User: The target is a DUF5615 domain-containing protein from Methylomirabilis, and the binder is a 64-residue minibinder.
Target sequence: MRPSTLRFLTDENVSPRLVAFLRGQGHDVQDVKEEGWHGKDDTFLLRRAWATRRVVISHDRDFGKLAIVKQEPCHGVMYLRLRDQRAANAIAVMRQFLKRRIATQPGSLVVIQESRARIRPVPHGGVK
Starting binder sequence: QEYVIIYFEEYDLDLRSRRHLIIRVTKNGIEVIENGGDEPYPPYDIEDDEFFDDWLEFARRRLQ

Backbone model:
């Protein structure tokens, strides 16, 4: 049985190769680069992800801060905190993380590293 | 509000083990309630959590 479809919004710093990988796995990805949203601030992007029921994927920690400190609503944030910035590494790590099927609550902040994931529900995760 | 409880959880993707940290934040400081997990996974490393200060800021606002 294939995994359920997830919905993502990928920040401009997320490699096109990782976007293609996620789509190849059957996931629905909206990509900031493809939308022409260069220069839009993180608050705009997080609110678009909320409006479209998407989890944000980014190499930028600032989305987590918006969810925690500014308490912006979100369906989740995946922060890619990788030592090796190459697309191949991001793909391998994301494949491993998704394969584990770790249960998370809607609206979780997930800090993804090469060998570990930190998971925490944020104050307004999944709440309209 | 007199205190805020914060729960942190971490998974080791290779070993499929987990650890957690539970802290209690008050106006007077931080108390570690629990720091542990599956053996042989080491205790949660607060200094390697780059969002730790953001959670303290959240907690402090709730305590005002």
């Amino acid at each position: 049985m294939r995994p359920s479809t997830l919905r993502f919004l990928t920040d401009e710093n997320v490699s096109p190769r990782l976007v293609a990988f996620l789509r190849g796995q059957g996931h629905d990805v909206q990509d900031v680069k493809e939308e022409g949203w260069h220069g839009k601030d993180d608050t705009f992007l997080l609110r678009r992800a909320w409006a479209t029921r998407r989890v944000v994927i980014s190499h930028d920690r600032d989305f987590g801060k918006l969810a925690i400190v500014k308490q912006e609503p979100c369906h989740g944030v995946m922060y890619l905190r990788l030592r090796d910035q190459r697309a191949a590494n991001a793909i391998a790590v994301m494949r491993q993380f998704l394969k584990r099927r770790i249960a998370t609550q809607p609206g979780s902040l997930v800090v993804i590293q090469e060998s570990r994931a930190r998971i925490r529900p944020v104050p307004h995760g999944g709440v309209k | 509000q007199e205190y805020v409880i914060i729960y942190f959880e971490e998974y080791d993707l290779d070993l499929r083990s987990r650890r957690h940290l539970i802290i209690r934040v008050t106006k007077n400081g931080i108390e570690v309630i629990e720091n542990g997990g599956d053996e042989p996974y080491p205790p949660y490393d607060i200094e390697d959590d780059e969002f730790f200060d953001d959670w303290l800021e959240f907690a402090r606002r709730r305590l005002q």
Every structure and every binding effect we discuss is computed; none of it has been measured. The first round makes three changes to the binder: Y3->P in an early loop, E10->V in strand 1 and W55->F in helix 1. Is this variant predicted to bind better or worse than the starting design?

Model: Neither; the prediction puts it about level, so the starting design stays the best so far. Y3 has no lasting contact with the target, and neither does P3. E10 forms salt bridges with the target's R116 and R118, while V10 gives those up and rests on Q113. W55 lies against I68, R120, V122 and P123, and F55 keeps only I68. Those losses look costly, yet the ranking holds. The binder also sits in a different pose, so the contacts don't explain the tie.

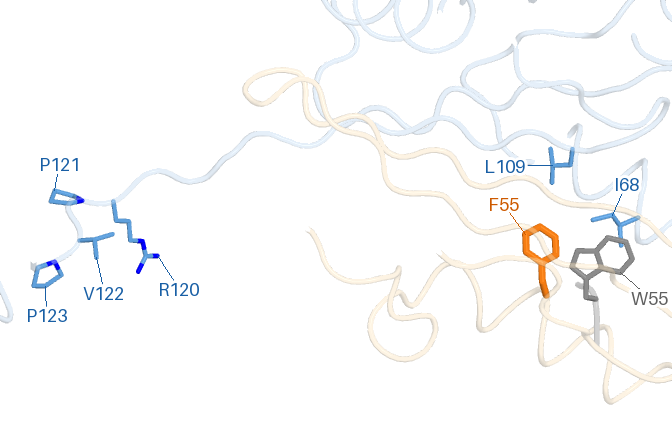
Close-up of W55F, with the old side chain in gray, the new one in orange and target residues including I68, R120 and P123 in blue. The close-ups each come from a single predicted structure, whose polar contacts are dashed; some don't hold up in repeat predictions, and the text doesn't count them.

User: The next round goes back to the starting design and changes I5->F in strand 1, F51->S in the loop before helix 1, and F58->L in the helix. In terms of predicted binding, is that an improvement or a regression?

Model: A regression, by the prediction, so nothing is carried forward. F51 sits among the target's R61, G64, I68, Y79, L109 and V111. S51 leaves all of them and makes a hydrogen bond to R120 instead. The other two changes look harmless: F5 gains backbone pairing with H124, and L58 keeps Q71 and P123 while adding I68. A small polar serine probably can't fill the space a phenylalanine did, but the three changes came together, so that stays an inference.

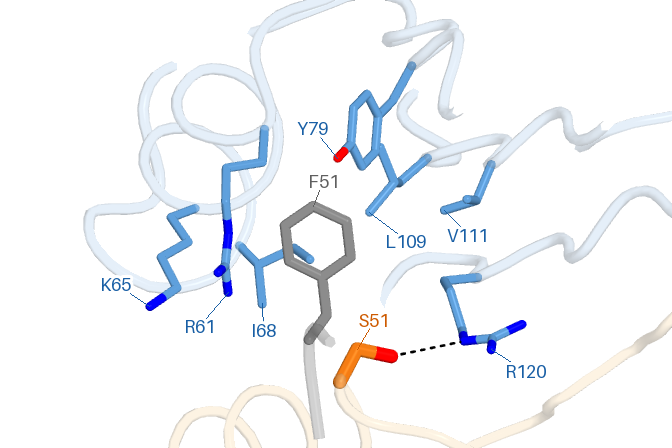
Close-up of F51S, with target residues R61, I68, Y79, L109, V111 and R120.

User: Now a single change to the starting design, D48->E, in the same loop. Does it make this a weaker binder in the model?

Model: Not weaker, just equivalent as far as the prediction can tell, and the starting design stays in place. D48 has salt bridges with the target's R81, R116 and R118, and its backbone hydrogen-bonds to R81 and R118. E48 keeps both backbone bonds but only the salt bridge with R116. The negative charge is still there among three arginines, which may be why the longer side chain costs so little.

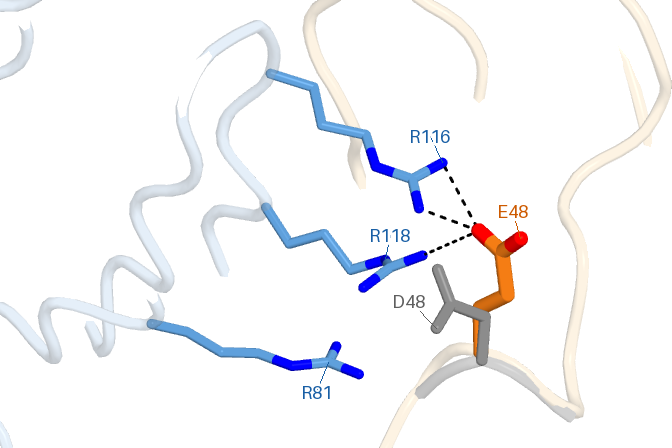
Close-up of D48E beside target residues R81, R116 and R118.

User: Another single change to the starting design: L13->E, in the loop after strand 1. Is that bad news for binding?

Model: Yes, very bad news: it is predicted to be far worse, and the model can't settle on a believable way for the variant to bind. L13 lies against the target's Q96, S115 and R116, and its backbone bonds to Q96, R100 and S115. With arginines so near, a negative charge might have seemed welcome. Perhaps a charged side chain is simply a poor replacement for a greasy one here, but with no reliable pose there are no new contacts to check that against.

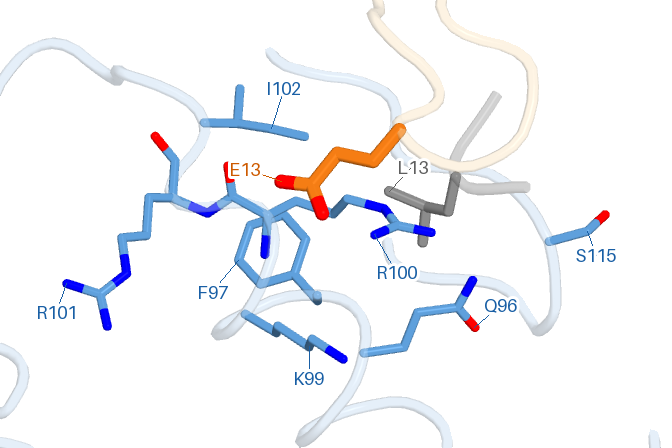
Close-up of L13E, laid onto the earlier design's pose, with target residues including Q96, R100 and S115.

User: Position 13 comes up again, still from the starting design: L13->Y, with Y44->F in a loop and D54->L in helix 1. Would this variant be expected to hold the target more firmly?

Model: No, less firmly, according to the prediction, so the starting design remains the best so far. Y13 actually touches more of the target, reaching F97, E114 and A117 as well as Q96, S115 and R116. But its backbone bonds to Q96 and R100 are gone. F44 loses Y44's contact with R118, and L54 gives up D54's salt bridge with R61 while still covering I68 and V69. The lost polar contacts may outweigh the added surface, though the round can't say which change matters most.

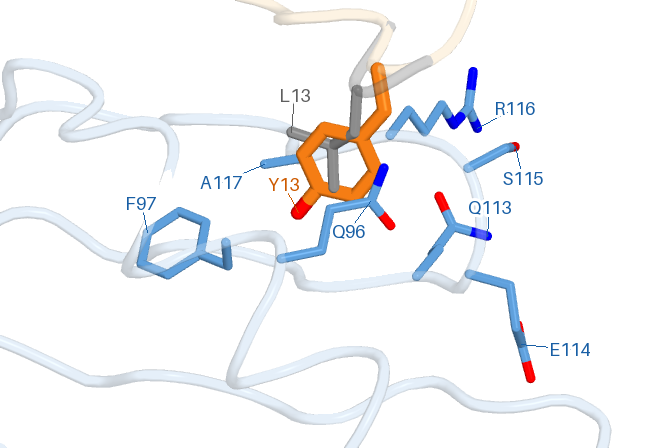
Close-up of L13Y, with target residues Q96, F97, E114, S115, R116 and A117.

User: Next, also from the starting design: I6->L and Y11->F in strand 1, plus E50->M in the loop before the helix. Is it predicted to bind better or worse?

Model: Better, and these three changes are carried forward as the best design so far. L6 settles against the target's R120, which I6 only grazed. F11 keeps its backbone pairing with A117 and I102's company, loses I119, and gains F97 and R100. M50 gives up E50's salt bridge with R81 and hydrogen bond to Y79, but still lies on both residues and on R61. Greasy contact seems able to stand in for the lost charge pairing, though the gain belongs to the set.

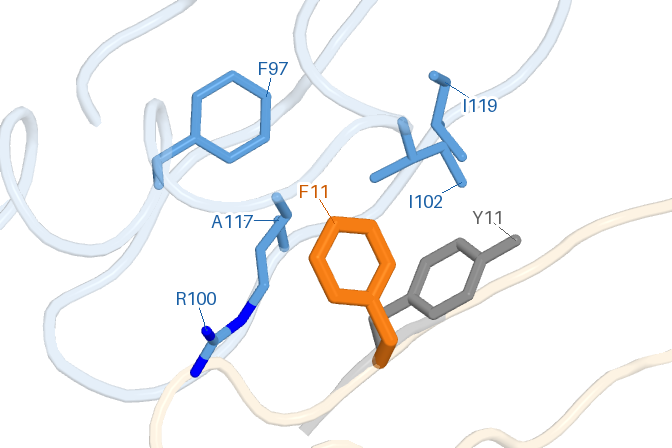
Close-up of Y11F, with target residues F97, R100, I102, A117 and I119.

User: On that new best design, the next round makes D45->E in a loop, with D54->A and F58->E in helix 1. Is this an improvement or a regression in the model?

Model: A regression, and a large one by the prediction, so all three are dropped. E45 loses D45's backbone bond to the target's R118. A54 has no salt bridge with R61 and only light contact with I68 and V69. E58 swaps F58's contact with P123 for a hydrogen bond to Q71. Together they strip charge from one helix position and greasy surface from another, a plausible reason for the drop, but no single change can be blamed.

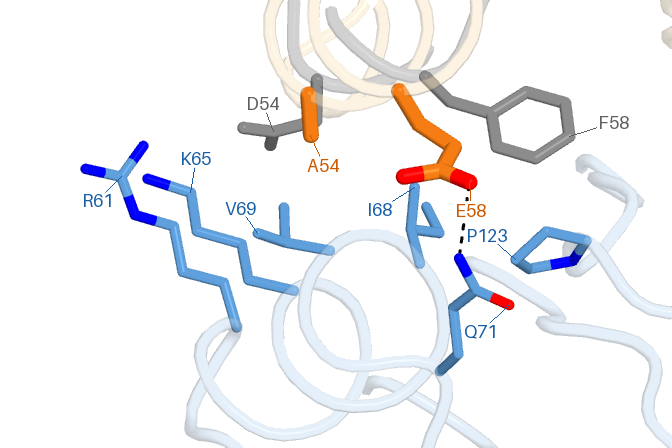
Close-up of D54A and F58E, with target residues including R61, I68, V69, Q71 and P123.

User: Still on the best design so far: L6->F in strand 1, R16->G in strand 2 and M50->P in the loop. Does this make the predicted binder weaker?

Model: Not weaker; stronger, in the prediction, and all three are carried forward. F6 stays on the target's R120. R16 sat close to R100, positive beside positive, and G16 takes that charge away. P50 keeps the backbone bond to R61 and the contacts with Y79 and R81, and adds V111. D14's backbone also picks up a bond to R100. Relief from like charges is a reasonable part of the explanation, but the round doesn't isolate it.

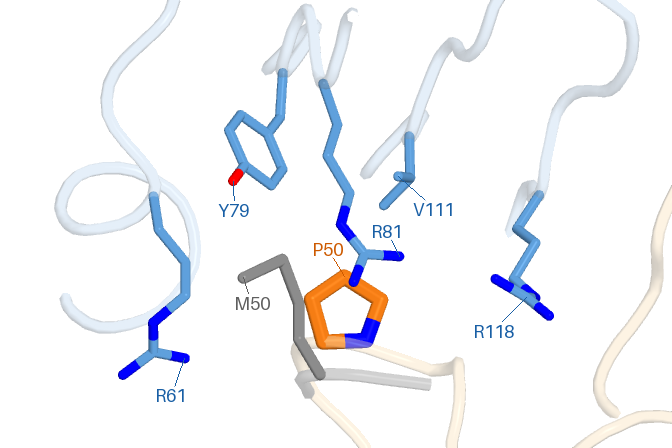
Close-up of M50P, with target residues R61, Y79, R81 and V111.

User: Then position 6 is tested alone on this best design, F6->L. Is that bad news for binding?

Model: Neither good nor bad: the prediction is about level, and F6 stays. L6 only brushes the target's R120, where F6 lies against it. Around it, D48 trades its salt bridge with R116 for a hydrogen bond to Q113, and F58 loses I68. The side chain at 6 seems to sit where either greasy residue will do.

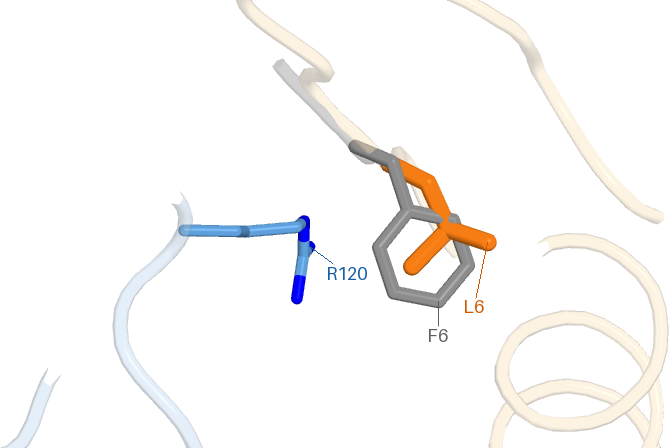
Close-up of F6L beside target residue R120.

User: F6->L returns on the same best design, now with F11->Y and P50->E. Would this version be expected to hold on more firmly?

Model: No, less firmly, by the prediction, and the best design so far is unchanged. F6->L was level by itself, so the loss points to the other two changes or to the combination. Y11 keeps every contact F11 had: I102, I119 and the backbone pairing with A117. E50 gains a salt bridge with the target's R81 but loses V111. That extra charge pairing may not repay the lost greasy contact.

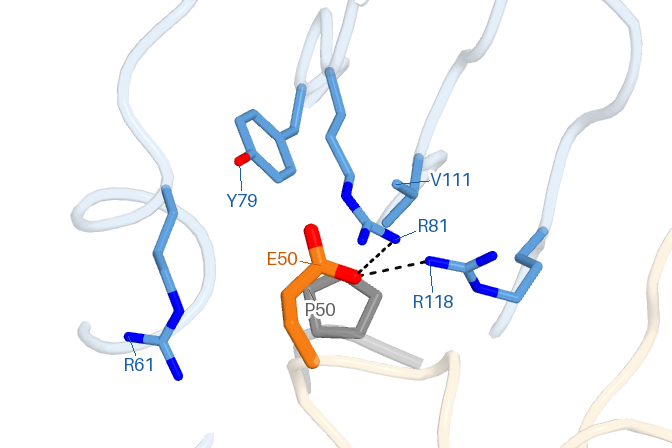
Close-up of P50E, with target residues R61, Y79, R81 and V111.

User: A single change now, on the same best design: Y7->P, in the middle of strand 1. Better or worse in the model?

Model: Far worse, the model predicts, so Y7 stays. Contact at the position itself hardly shifts: Y7 skims the target's R120, and P7 skims R120 and P121. The losses lie elsewhere. L13 leaves Q96, D45 loses its backbone bond to R118, and D48 loses its salt bridge with R118. Proline fits poorly inside a strand, so the likely harm is to the binder's own shape.

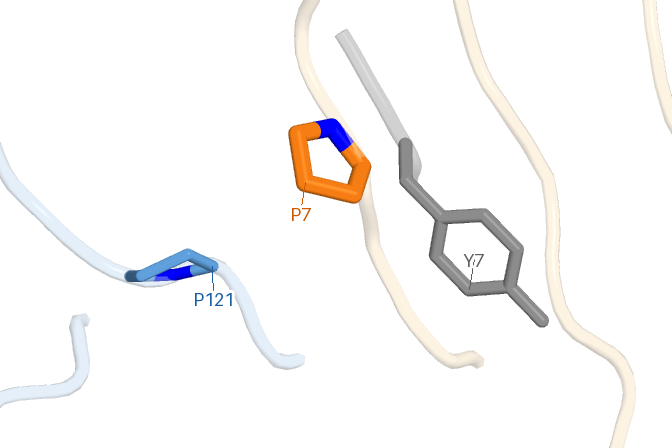
Close-up of Y7P beside target residue P121.

User: Next comes W55->Y in helix 1, alone, on the same best design. Is it an improvement or a regression in predicted binding?

Model: An improvement, and Y55 is carried forward. W55 touches the target's I68, R120, V122 and P123. Y55 keeps all but V122, adds L109, and its side chain hydrogen-bonds to the backbone of P121. Nearby, D49 gains a salt bridge with R120, and Y44's hydrogen bond moves from R118 to R120. Tyrosine offers both an aromatic ring and a polar group, which probably suits a site that is part greasy, part polar.

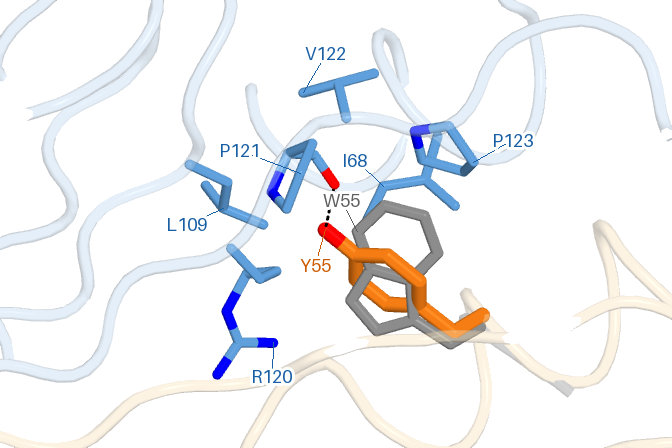
Close-up of W55Y, with target residues I68, L109, R120, P121, V122 and P123.

User: On the design with Y55, three loop changes follow: D14->Q, D49->T and F51->H. Does the model see a weaker binder?

Model: Yes, a much weaker one by its prediction, so none of them is kept. Q14 loses D14's side-chain bond to the target's Q96. T49 replaces a salt bridge with R120 by a hydrogen bond. H51 gains a bond to the backbone of R61 but loses V111. D45 and D48 also lose backbone bonds, to R118 and R81. Two negative charges vanish near a strongly positive surface, a likely contributor, though the round can't separate that from F51->H.

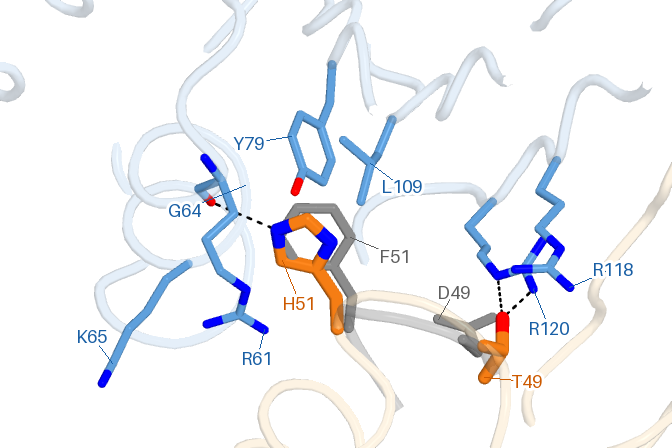
Close-up of D49T and F51H, with target residues including R61, Y79, L109 and R120.

User: Then F11->W alone, in strand 1, on the best design so far. Is that bad news?

Model: Neither good nor bad; it is predicted to be on par, and F11 stays. W11 keeps I102 and the backbone pairing with the target's A117 but loses I119. Y55 also leaves L109, and D45 loses its backbone bond to R118. The contacts alone would suggest a small loss, so they don't fully explain the tie. A large aromatic residue appears to be tolerated either way.

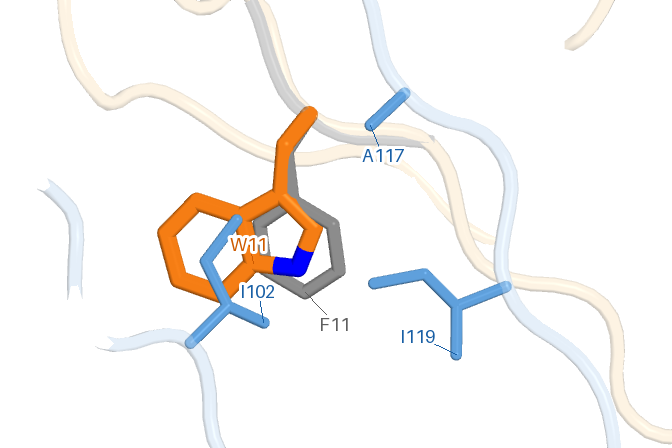
Close-up of F11W, with target residues I102, A117 and I119.

User: The same F11->W is now joined by P50->Q and F51->V, again on the best design so far. Would this one be expected to grip more firmly?

Model: No, less firmly, in the prediction, and the best design so far stands. F11->W was level alone, so suspicion falls on the two loop changes or the combination. Q50 keeps the backbone bond to the target's R61 but leaves Y79, R81 and V111. V51 holds Y79, L109 and V111 but no longer reaches R61, G64 or I68. Valine is smaller than phenylalanine, which fits the shorter reach.

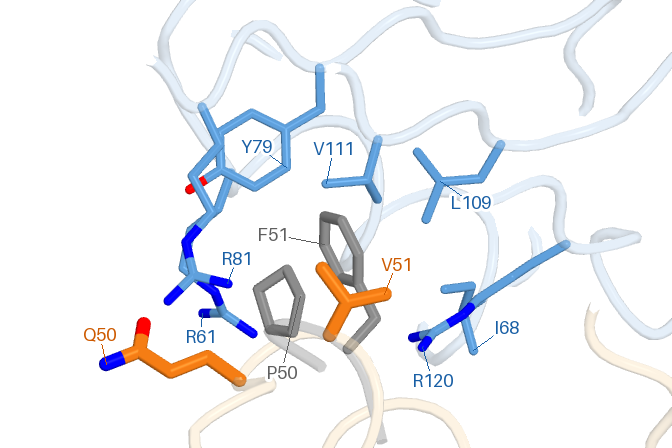
Close-up of P50Q and F51V, with target residues including R61, I68, Y79, R81, L109 and V111.

User: Another round on the best design so far: Q1->R at the start of the chain, F8->R in strand 1 and R62->Q near the end of helix 1. Better or worse?

Model: Far worse, by the prediction, and all three are dropped. Position 1 has no lasting contact with either residue, and position 62 has only light ones. F8 lies on the target's R120, whereas R8 comes up against both R118 and R120. Putting a positive charge beside two others is the likeliest source of trouble, although the changes weren't tested apart.

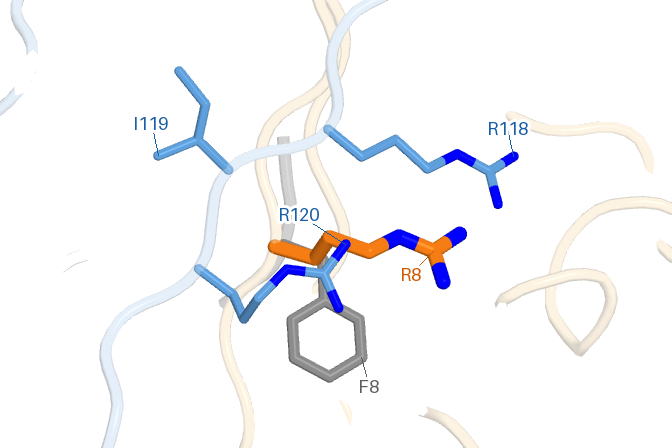
Close-up of F8R, with target residues R118, I119 and R120.

User: Next, from the same best design: F11->Y in strand 1, F51->H in the loop and Y55->L in helix 1. Improvement or regression?

Model: A regression, the model predicts, so the best design so far holds. Y11 again matches F11's contacts. H51 loses V111 and gains a bond to the backbone of the target's R61. L55 keeps I68 and P123 but gives up L109, R120 and the hydrogen bond to P121's backbone. Leucine has neither ring nor polar group, which may explain part of the loss, but the round doesn't isolate it.

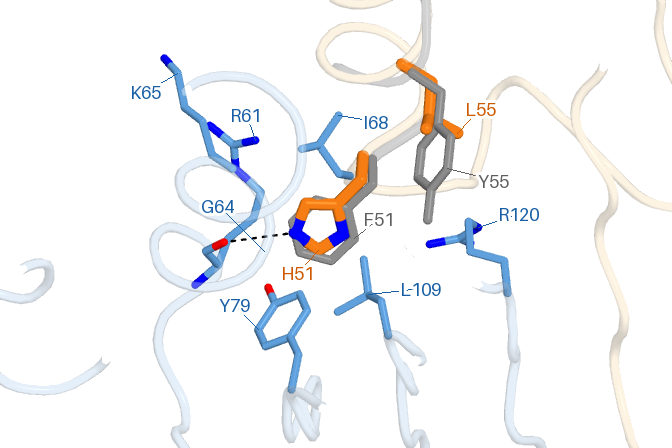
Close-up of F51H and Y55L, with target residues including R61, I68, Y79, L109 and R120.

User: And P50->W alone, in the loop before the helix, on the best design so far. Does it make the predicted binder weaker?

Model: Yes, weaker by the prediction, so P50 remains. W50 keeps the backbone bond to the target's R61 and the contacts with R81 and V111, trading Y79 for Q113. The larger cost is next door, where D48 loses its backbone bond to R81 and its salt bridges with R81 and R118. The bulky side chain may be crowding D48 away from those arginines.

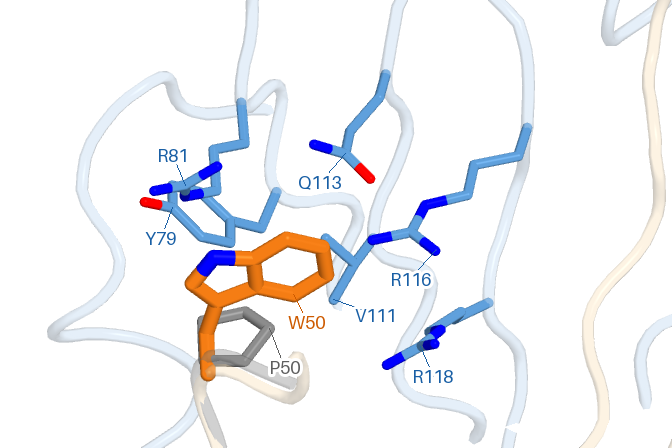
Close-up of P50W, with target residues Y79, R81, V111, Q113, R116 and R118.

User: So which design finishes as the best, and what does this target want from a binder?

Model: The best is the design that took on Y55. It differs from the start by I6->F, Y11->F, R16->G, E50->P and W55->Y, and is predicted to bind far better than the starting design.
Final binder sequence: QEYVIFYFEEFDLDLGSRRHLIIRVTKNGIEVIENGGDEPYPPYDIEDDPFFDDYLEFARRRLQ

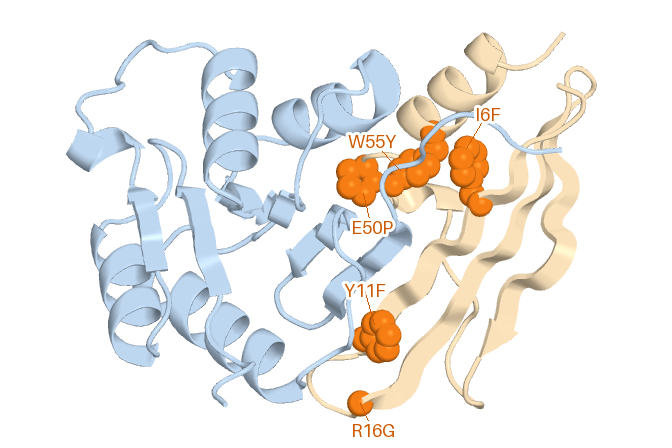
The whole final complex, target in pale blue and binder in pale orange, with the side chains that differ from the start shown as orange spheres.

User: And the lessons, position by position?

Model: The predictions favor a binder that pairs greasy contacts with negative charge, because the target's surface mixes residues such as I68, L109 and V111 with many arginines. At 55, tyrosine beats tryptophan in a clean comparison. At 51, a large aromatic residue looks best: serine, valine and histidine all appear in losing rounds, though never alone. At 13, keep leucine; glutamate alone is ruinous, and tyrosine lost in company. At 11, phenylalanine and tryptophan rank level, and at 6 so do phenylalanine and leucine.

Position 50 favors compact proline. Tryptophan is worse there on its own, and glutamate and glutamine fell in mixed rounds. At 48, an acid faces R81, R116 and R118, and aspartate and glutamate do equally well. Acids at 14, 49 and 54 also look worth keeping, with less certainty, since they were only changed in groups. Charge isn't everything, though: losing E10 came in a round that ranked level, in a shifted pose.

As for what to avoid, keep proline out of strand 1 at position 7, and be wary of positive charge facing the arginines, as the rounds with R8 and R16 suggest without proving.